# Edits to a nanobody designed against YprB

The target was the YprB ribonuclease H-like domain-containing protein.

Target sequence: MKKYEAYLDIETTGLSPIYSDITVIGIYLENKEESILIQLIGKEITSYNLLYIIEKVHTIYTYNGSRFDLPFIHSKLGIDLEKHVLHEDLMYRCWERGLYGGLKKVEEKLGIERKLKEVNGRIAVILWYRYTKHNDYNALNLLLEYNREDVMNLKTLREKLYGF

Starting nanobody, numbered sequentially rather than by an antibody scheme: QGQLVESGGGLVQPGGSLRLSCADAGSTYTAAYSGWYRQAPGKERELVARIFFPRDPTYADFVKGRFTISRDNAKSTLYLQMNSLKPEDTAMYYCAKSYTFSVPEGGLYWGQGTRVTVSA

A model of the two together, with the target as the first chain:
Amino acid sequence: MKKYEAYLDIETTGLSPIYSDITVIGIYLENKEESILIQLIGKEITSYNLLYIIEKVHTIYTYNGSRFDLPFIHSKLGIDLEKHVLHEDLMYRCWERGLYGGLKKVEEKLGIERKLKEVNGRIAVILWYRYTKHNDYNALNLLLEYNREDVMNLKTLREKLYGF
Amino acid sequence: QGQLVESGGGLVQPGGSLRLSCADAGSTYTAAYSGWYRQAPGKERELVARIFFPRDPTYADFVKGRFTISRDNAKSTLYLQMNSLKPEDTAMYYCAKSYTFSVPEGGLYWGQGTRVTVSA
Repeated sequence: MKKYEAYLDIETTGLSPIYSDITVIGIYLENKEESILIQLIGKEITSYNLLYIIEKVHTIYTYNGSRFDLPFIHSKLGIDLEKHVLHEDLMYRCWERGLYGGLKKVEEKLGIERKLKEVNGRIAVILWYRYTKHNDYNALNLLLEYNREDVMNLKTLREKLYGF
Repeated sequence: QGQLVESGGGLVQPGGSLRLSCADAGSTYTAAYSGWYRQAPGKERELVARIFFPRDPTYADFVKGRFTISRDNAKSTLYLQMNSLKPEDTAMYYCAKSYTFSVPEGGLYWGQGTRVTVSA
């Protein structure tokens, strides 16, 4: 039985799965009784682990996941997530409401707060490098915090788009 | 995220019971991994019990059914019910959490610890 709604966001070393890898898959799961956040990093990023986590998920929510996250996962892990769970890409829901310009701009327009204003995709790659090359666990923690903020902001975005 | 704060330790006679609590103040969601560890004087820190979503709790062999780990997500609190305590259970007890699926690689967030002394 499917029990959870989930919000998913990935971090990568670049935009192309041909030349880049997934560094983090962040998943926030919730239902009426509980909420849990899970982050797969590095070697944990496997089709087995991902499918195990989402086994009880009804719908996953993303921003631009139809063009980025899901194809990237398919290329690197060999799984088409839409064959396993329902997927709603909130970017298209934003476009339907005239909200354009990418997630950061949409957040600004909707008053969604972001604490890690100085971290972006380029900085995220640097943080991963510091962790993997120099065992810099503070860099890893900052990268993970950034990913958690991205994931939680998807939940806030959905709430604002649907008025609940 | 928030800070982990343990409580509930103390002095107890052999055969007695204690209930340890670990509050995760400031967190709005549960981490995938929650665990209790202990460290006796002169020994290395060792796992006692853990909850790792979506799996059932697991226990170190030395627990032998005497301890129970549980979690109250509404209060963001982790518990360790310790029964049939023995002198060898004397240690500092720590709670830990991790958002990552493989705890050692993602690092652990630790509390400050609470002391348990089991003595006649």

All structures and outcomes below were computational predictions, and none was confirmed by experiment.

## Variant 1

With tyrosine 99 changed to asparagine, threonine 100 to histidine and glycine 106 to aspartate, all in the binder's CDR3 loop, the predicted interaction was undermined. Asn99 kept the backbone hydrogen bond to target Gln39 but lost the tyrosine's contact with Arg148. His100 added packing on target Gln39 and Leu144, and Asp106 hydrogen-bonded to target Tyr131, apparently without compensating. The starting design remained the current lead.

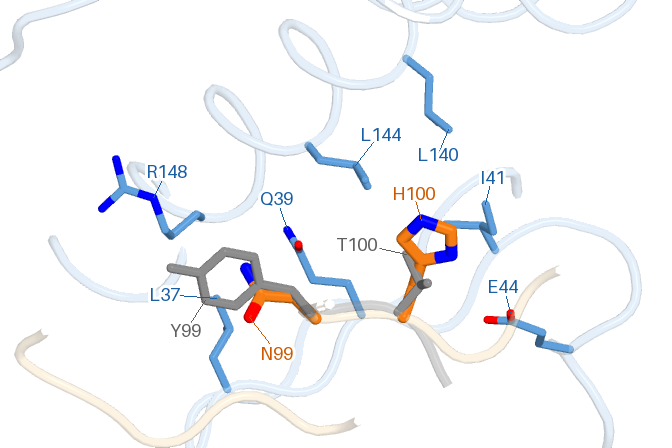
Tyrosine 99 to asparagine and threonine 100 to histidine, with old side chains gray, new ones orange and target residues, including Gln39 and Arg148, blue. Only one of the repeated predictions is pictured each time, with dashes for its possible hydrogen bonds; a bond that most other predictions lack is treated as absent in the text.

## Variant 2

In modelled binding, the variant changing alanine 32 to isoleucine in CDR1, tyrosine 99 to methionine and phenylalanine 101 to asparagine was greatly impaired. It could not be placed reliably on the target. Phe101 had rested against target Leu40 and Ile53, which may suit a polar asparagine poorly, but no edit could be singled out.

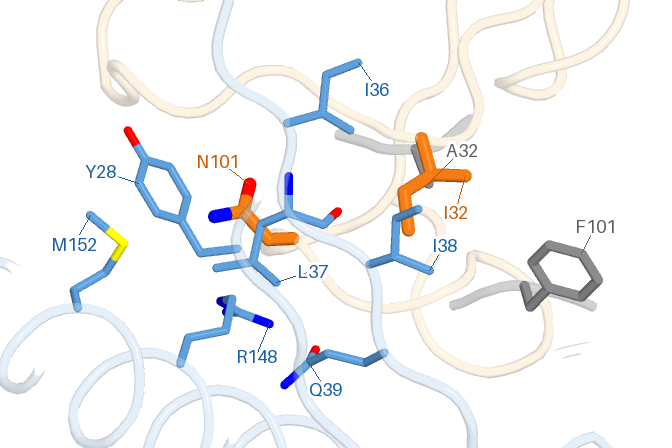
Phenylalanine 101 to asparagine and alanine 32 to isoleucine, overlaid on the earlier pose near target Leu37, Ile38 and Gln39.

## Variant 3

After tyrosine 29 to valine, threonine 100 to histidine and glutamate 105 to isoleucine, computed binding fell far below the current lead's. Val29 reached target Ile36 but lost Ser35 and Met152, suggesting that it was too short to replace the ring. Removing the like-charge pairing of binder Glu105 with target Glu44 did not rescue the combination.

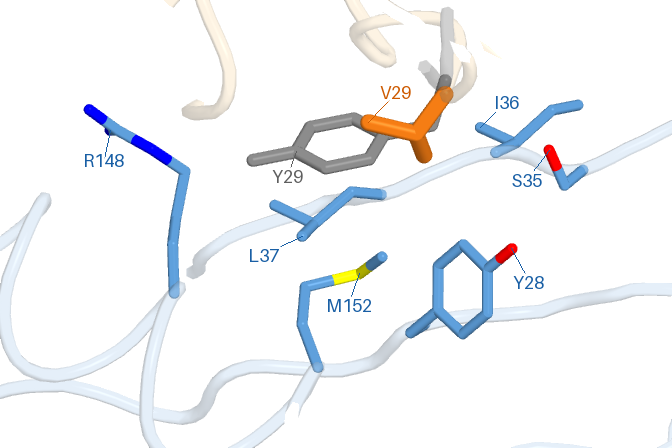
Tyrosine 29 to valine, near target Tyr28, Leu37 and Met152.

## Variant 4

For threonine 100 to tyrosine, serine 102 to lysine and glutamate 105 to glutamine, the predicted verdict was an impaired binder. Tyr100 gained a hydrogen bond to target Asn141. Lys102, despite its complementary charge, formed no salt bridge with target Glu44 and lost the backbone hydrogen bond that serine had made there.

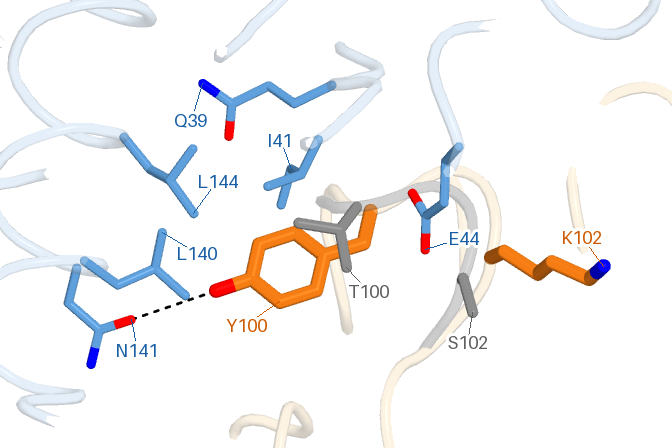
Threonine 100 to tyrosine and serine 102 to lysine, near target Glu44 and Asn141.

## Variant 5

Changing alanine 32 to isoleucine and threonine 100 to methionine left the expected hold on the target much looser. No dependable binding arrangement emerged. Both edits enlarged small residues lying against target strand residues, Ile38 and Ile41 respectively, so crowding was possible but unproven.

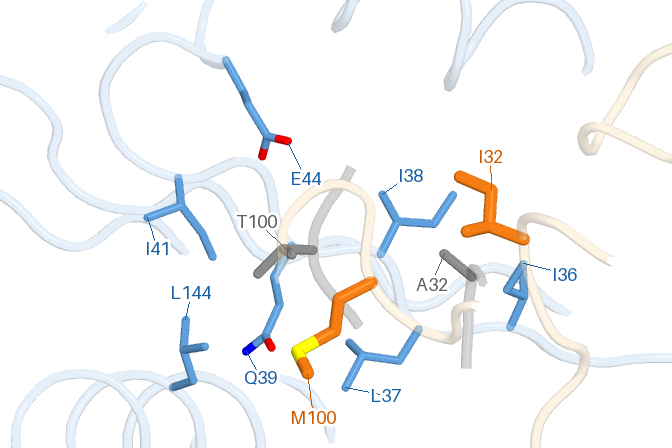
Alanine 32 to isoleucine and threonine 100 to methionine, with target Ile38 and Ile41.

## Variant 6

In a word, the prediction for phenylalanine 101 to leucine with glycine 107 to proline was better. Leu101 stayed against target Leu40 and Glu44, trading a backbone hydrogen bond with Gln39 for one with Glu44. Binder Tyr109 gained a hydrogen bond to target Asn141. Pro107 made no lasting contact but may have stiffened CDR3. Both edits entered the current lead.

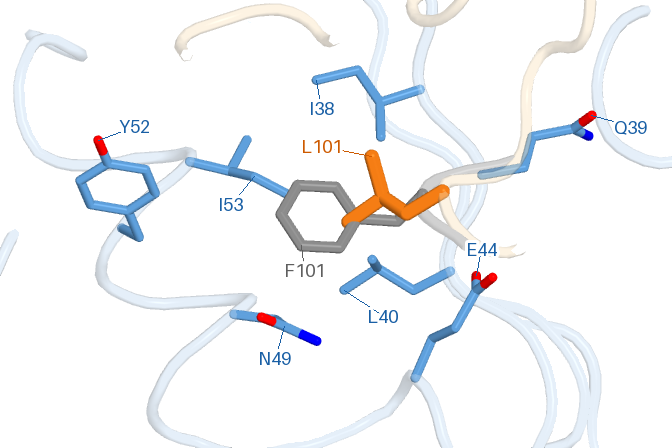
Phenylalanine 101 to leucine, near target Leu40, Glu44 and Ile53.

## Variant 7

Owing to threonine 28 to serine and tyrosine 109 to leucine, the modelled interaction weakened. Ser28 preserved the backbone hydrogen bond to target Ser35. Leu109, lacking a hydroxyl, lost the hydrogen bonds to target Asn141 and Arg148, making it the likelier cause.

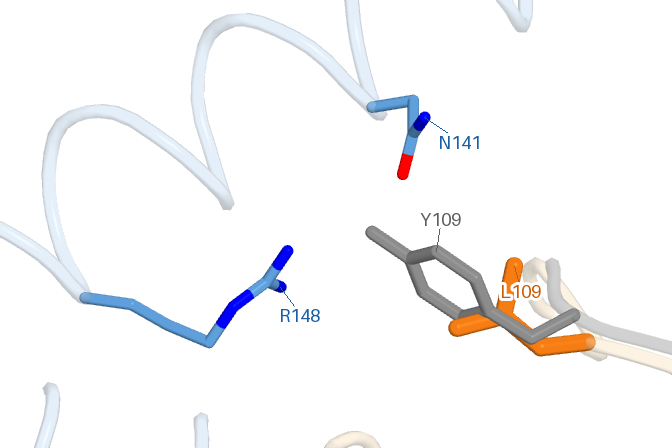
Tyrosine 109 to leucine, with target Asn141 and Arg148.

## Variant 8

In predicted binding, the variant with threonine 30 to leucine, tyrosine 99 to glutamate and tyrosine 109 to threonine was impaired. Leu30 kept the backbone pairing with target Ser35 and Leu37. Glu99 lost contact with target Arg148 despite their opposite charges, and Thr109 made neither of the tyrosine's hydrogen bonds.

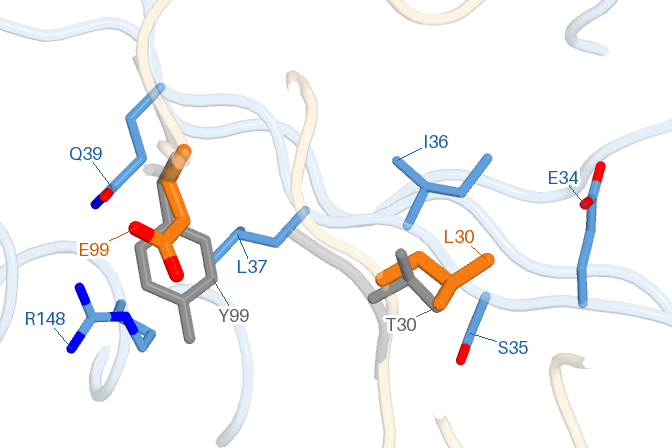
Tyrosine 99 to glutamate and threonine 30 to leucine, near target Ser35, Leu37 and Arg148.

## Variant 9

Following threonine 28 to serine, alanine 31 to phenylalanine and threonine 100 to glutamine, computed binding moved sharply downward. The binder's placement was too uncertain for contacts to explain why. Previously, Ala31 had only grazed target Ile36 and Leu37, while Thr100 had sat against target Gln39, Ile41 and Leu144.

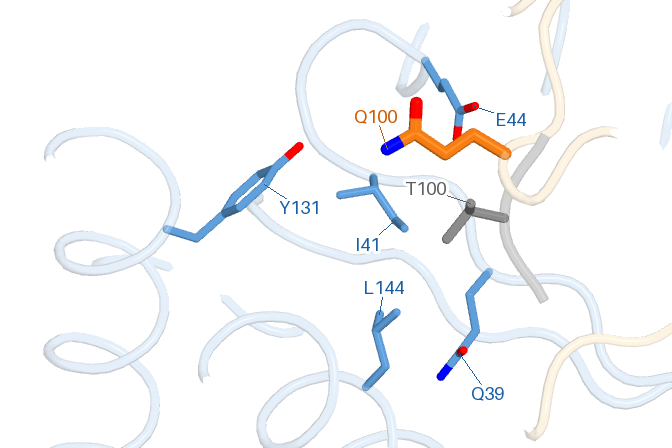
Threonine 100 to glutamine, with target Gln39, Ile41 and Leu144.

## Variant 10

The predicted verdict on tyrosine 29 to asparagine, threonine 30 to tyrosine and serine 102 to asparagine was a weaker binder. Positions 30 and 102 retained their contacts. Asn29 lost target Leu37 and Met152, suggesting that this nonpolar patch preferred a ring to a short amide.

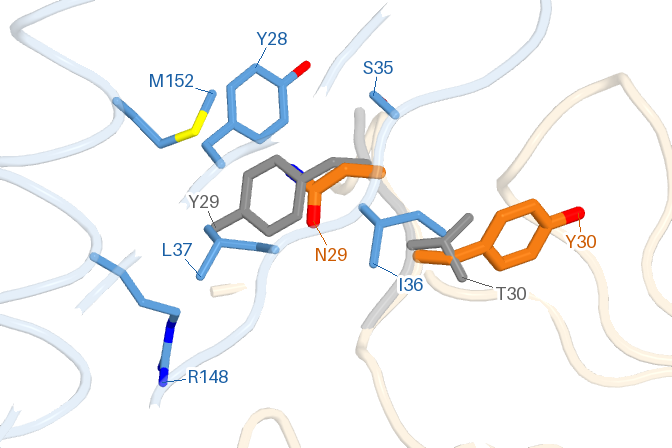
Tyrosine 29 to asparagine and threonine 30 to tyrosine, near target Tyr28, Leu37 and Met152.

## Variant 11

Changing threonine 100 to arginine and tyrosine 109 to histidine loosened the modelled hold considerably. Arg100 formed a salt bridge with target Glu44 but gave up Gln39 and Leu144, and binder Leu101 lost its backbone bond to that glutamate. His109 no longer engaged the target. The new charge pair seemingly could not offset these losses.

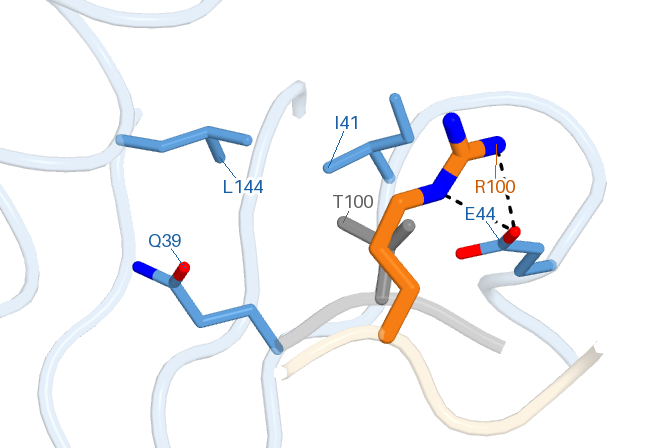
Threonine 100 to arginine, near target Ile41 and Glu44.

## Variant 12

Taken together, alanine 32 to isoleucine, proline 54 to phenylalanine in CDR2 and tyrosine 99 to asparagine were predicted to be roughly neutral. Ile32 lost the backbone bond to target Leu37, Asn99 lost target Arg148, and binder Tyr109 lost both hydrogen bonds. Phe54 may have compensated, extending from target Tyr52 across Tyr4, Ile36, Ile38 and Lys56. Isoleucine at 32 therefore did not always prevent docking. The current lead was retained.

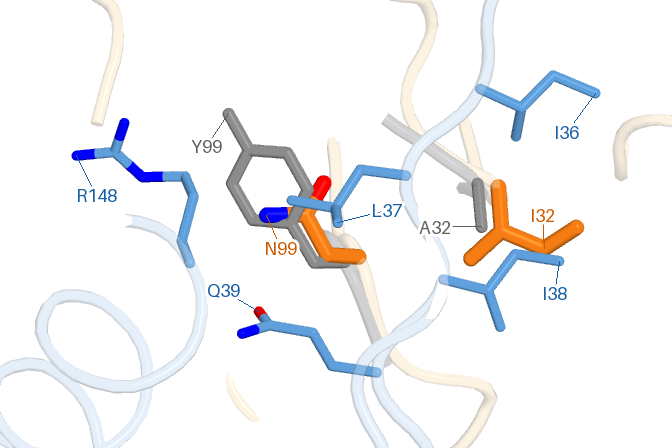
Tyrosine 99 to asparagine and alanine 32 to isoleucine, near target Leu37, Ile38 and Arg148.

## Variant 13

With threonine 28 to serine, proline 54 to glycine and threonine 100 to serine, the predicted interaction was reinforced. Ser100 exchanged threonine's packing for a hydrogen bond to target Glu44, while Ser28 behaved as before. Gly54 made little contact but may have freed the loop, since neighbouring Phe53 gained packing and a backbone bond with target Tyr52. Although binder Tyr109 lost its bond to target Arg148, this variant became the current lead.

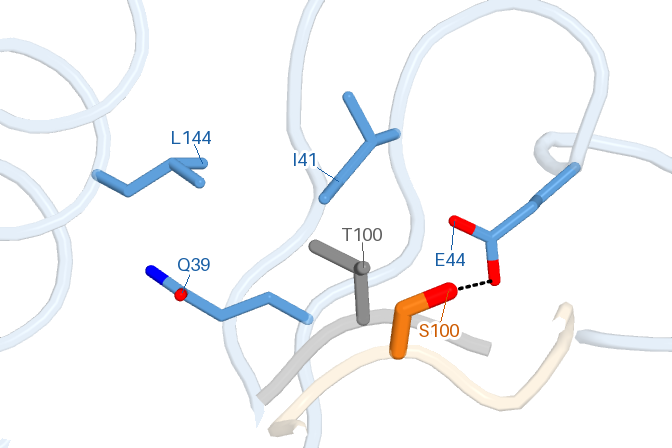
Threonine 100 to serine, near target Gln39, Ile41 and Glu44.

## Variant 14

In computed binding, the variant with threonine 30 to tryptophan, phenylalanine 52 to leucine and proline 104 to serine was improved. Trp30 kept the backbone pairing and replaced a side-chain hydrogen bond to target Ser35 with nonpolar packing on Ile36. Binder Leu52 and Ser104 had no persistent target contact, so any contribution was probably indirect. All three edits were carried forward.

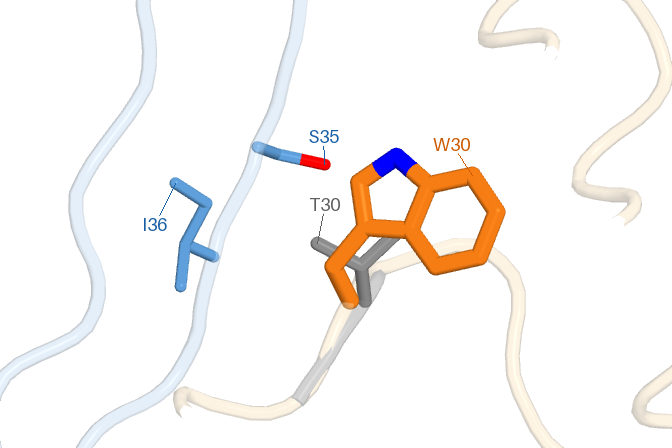
Threonine 30 to tryptophan, beside target Ser35 and Ile36.

## Variant 15

After alanine 32 to valine and glycine 54 to leucine, modelled binding dropped relative to the current lead. Val32 matched alanine's contacts. Leu54 touched target Lys56 but lost the backbone bond that glycine had by then formed with target Tyr52. Binder Phe53 also lost target Tyr52 and Ile53, suggesting a shifted loop.

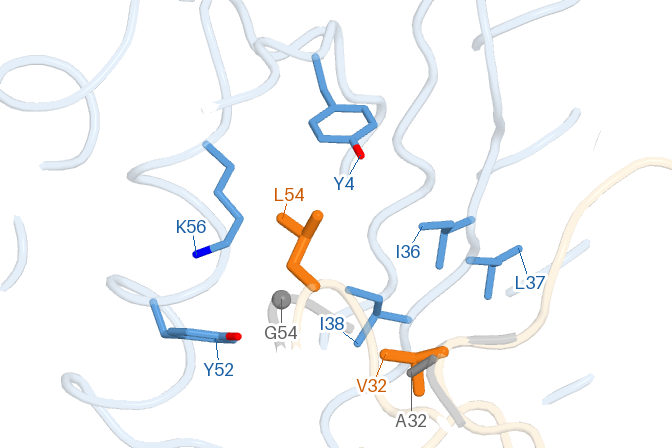
Alanine 32 to valine and glycine 54 to leucine, near target Ile38, Tyr52 and Lys56.

## Variant 16

For tyrosine 29 to glutamine, phenylalanine 53 to isoleucine and tyrosine 99 to threonine, the predicted verdict was a greatly impaired binder. Gln29 retained only target Tyr28, and Ile53 only target Ile36 and Ile38. Thr99 added a hydrogen bond to target Gln39 but lost Arg148. The costs of removing each ring could not be separated.

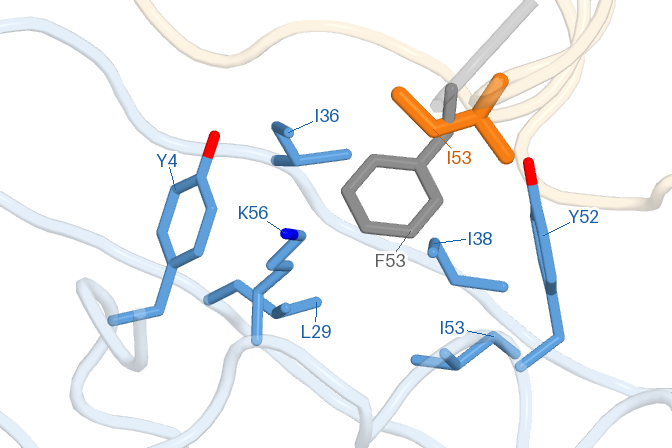
Phenylalanine 53 to isoleucine, among target Tyr4, Ile36, Ile38 and Tyr52.

## Variant 17

Changing phenylalanine 53 to leucine and tyrosine 99 to arginine made the expected hold far looser. Leu53 did not reach target Tyr4, Leu29 or Lys56, suggesting that hydrophobicity without the ring's breadth was insufficient. Arg99 formed a salt bridge with target Glu145 but lost Leu37 and Arg148.

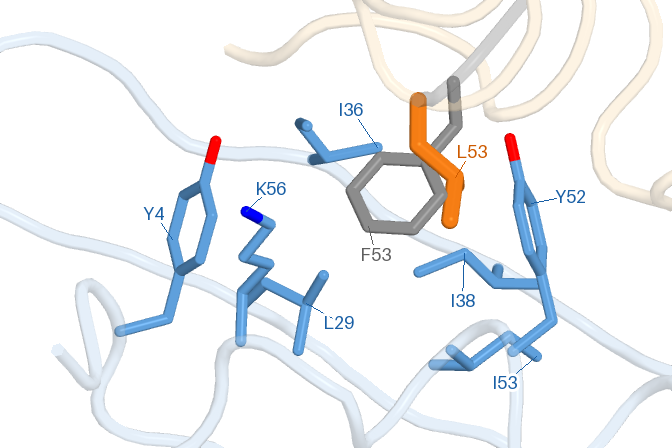
Phenylalanine 53 to leucine, among target Tyr4, Leu29, Ile38 and Lys56.

## Final design

The best design was variant 14, which also carried the edits of variants 6 and 13. It was predicted to bind far better than the start, through a confidently modelled interface.

Final sequence: QGQLVESGGGLVQPGGSLRLSCADAGSSYWAAYSGWYRQAPGKERELVARILFGRDPTYADFVKGRFTISRDNAKSTLYLQMNSLKPEDTAMYYCAKSYSLSVSEGPLYWGQGTRVTVSA

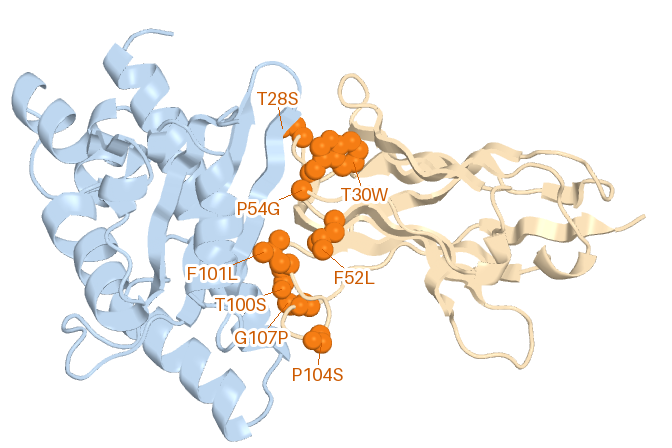
The final complex, with the target pale blue, the binder pale orange and side chains differing from the start as orange spheres.

## What the predictions favored

The predictions favored backbone pairing along the target strand, with binder positions 30, 32 and 99 bonding to target Ser35, Leu37 and Gln39. Aromatic binder residues surrounded this pairing. Tyr29 covered target Tyr28, Leu37 and Met152, Tyr99 reached target Arg148, and Phe53 occupied the hydrophobic patch around target Tyr4, Ile36, Ile38 and Tyr52. Trp30 added packing on target Ile36.

The favored binder also had small residues at 32 and 54, a hydrophobic Leu101, and Tyr109 bonded to target Asn141. It met target Glu44 with neutral hydrogen bonds, from Ser100 and the backbone at 101 and 102.

The changes to avoid were enlarging binder position 100 and replacing Tyr29, Phe53 or Tyr109, which always accompanied weaker predicted binding, even when new salt bridges formed. Replacing Tyr99 or enlarging Ala32 at best broke even. Because every variant combined edits, these preferences for individual positions remained inferences.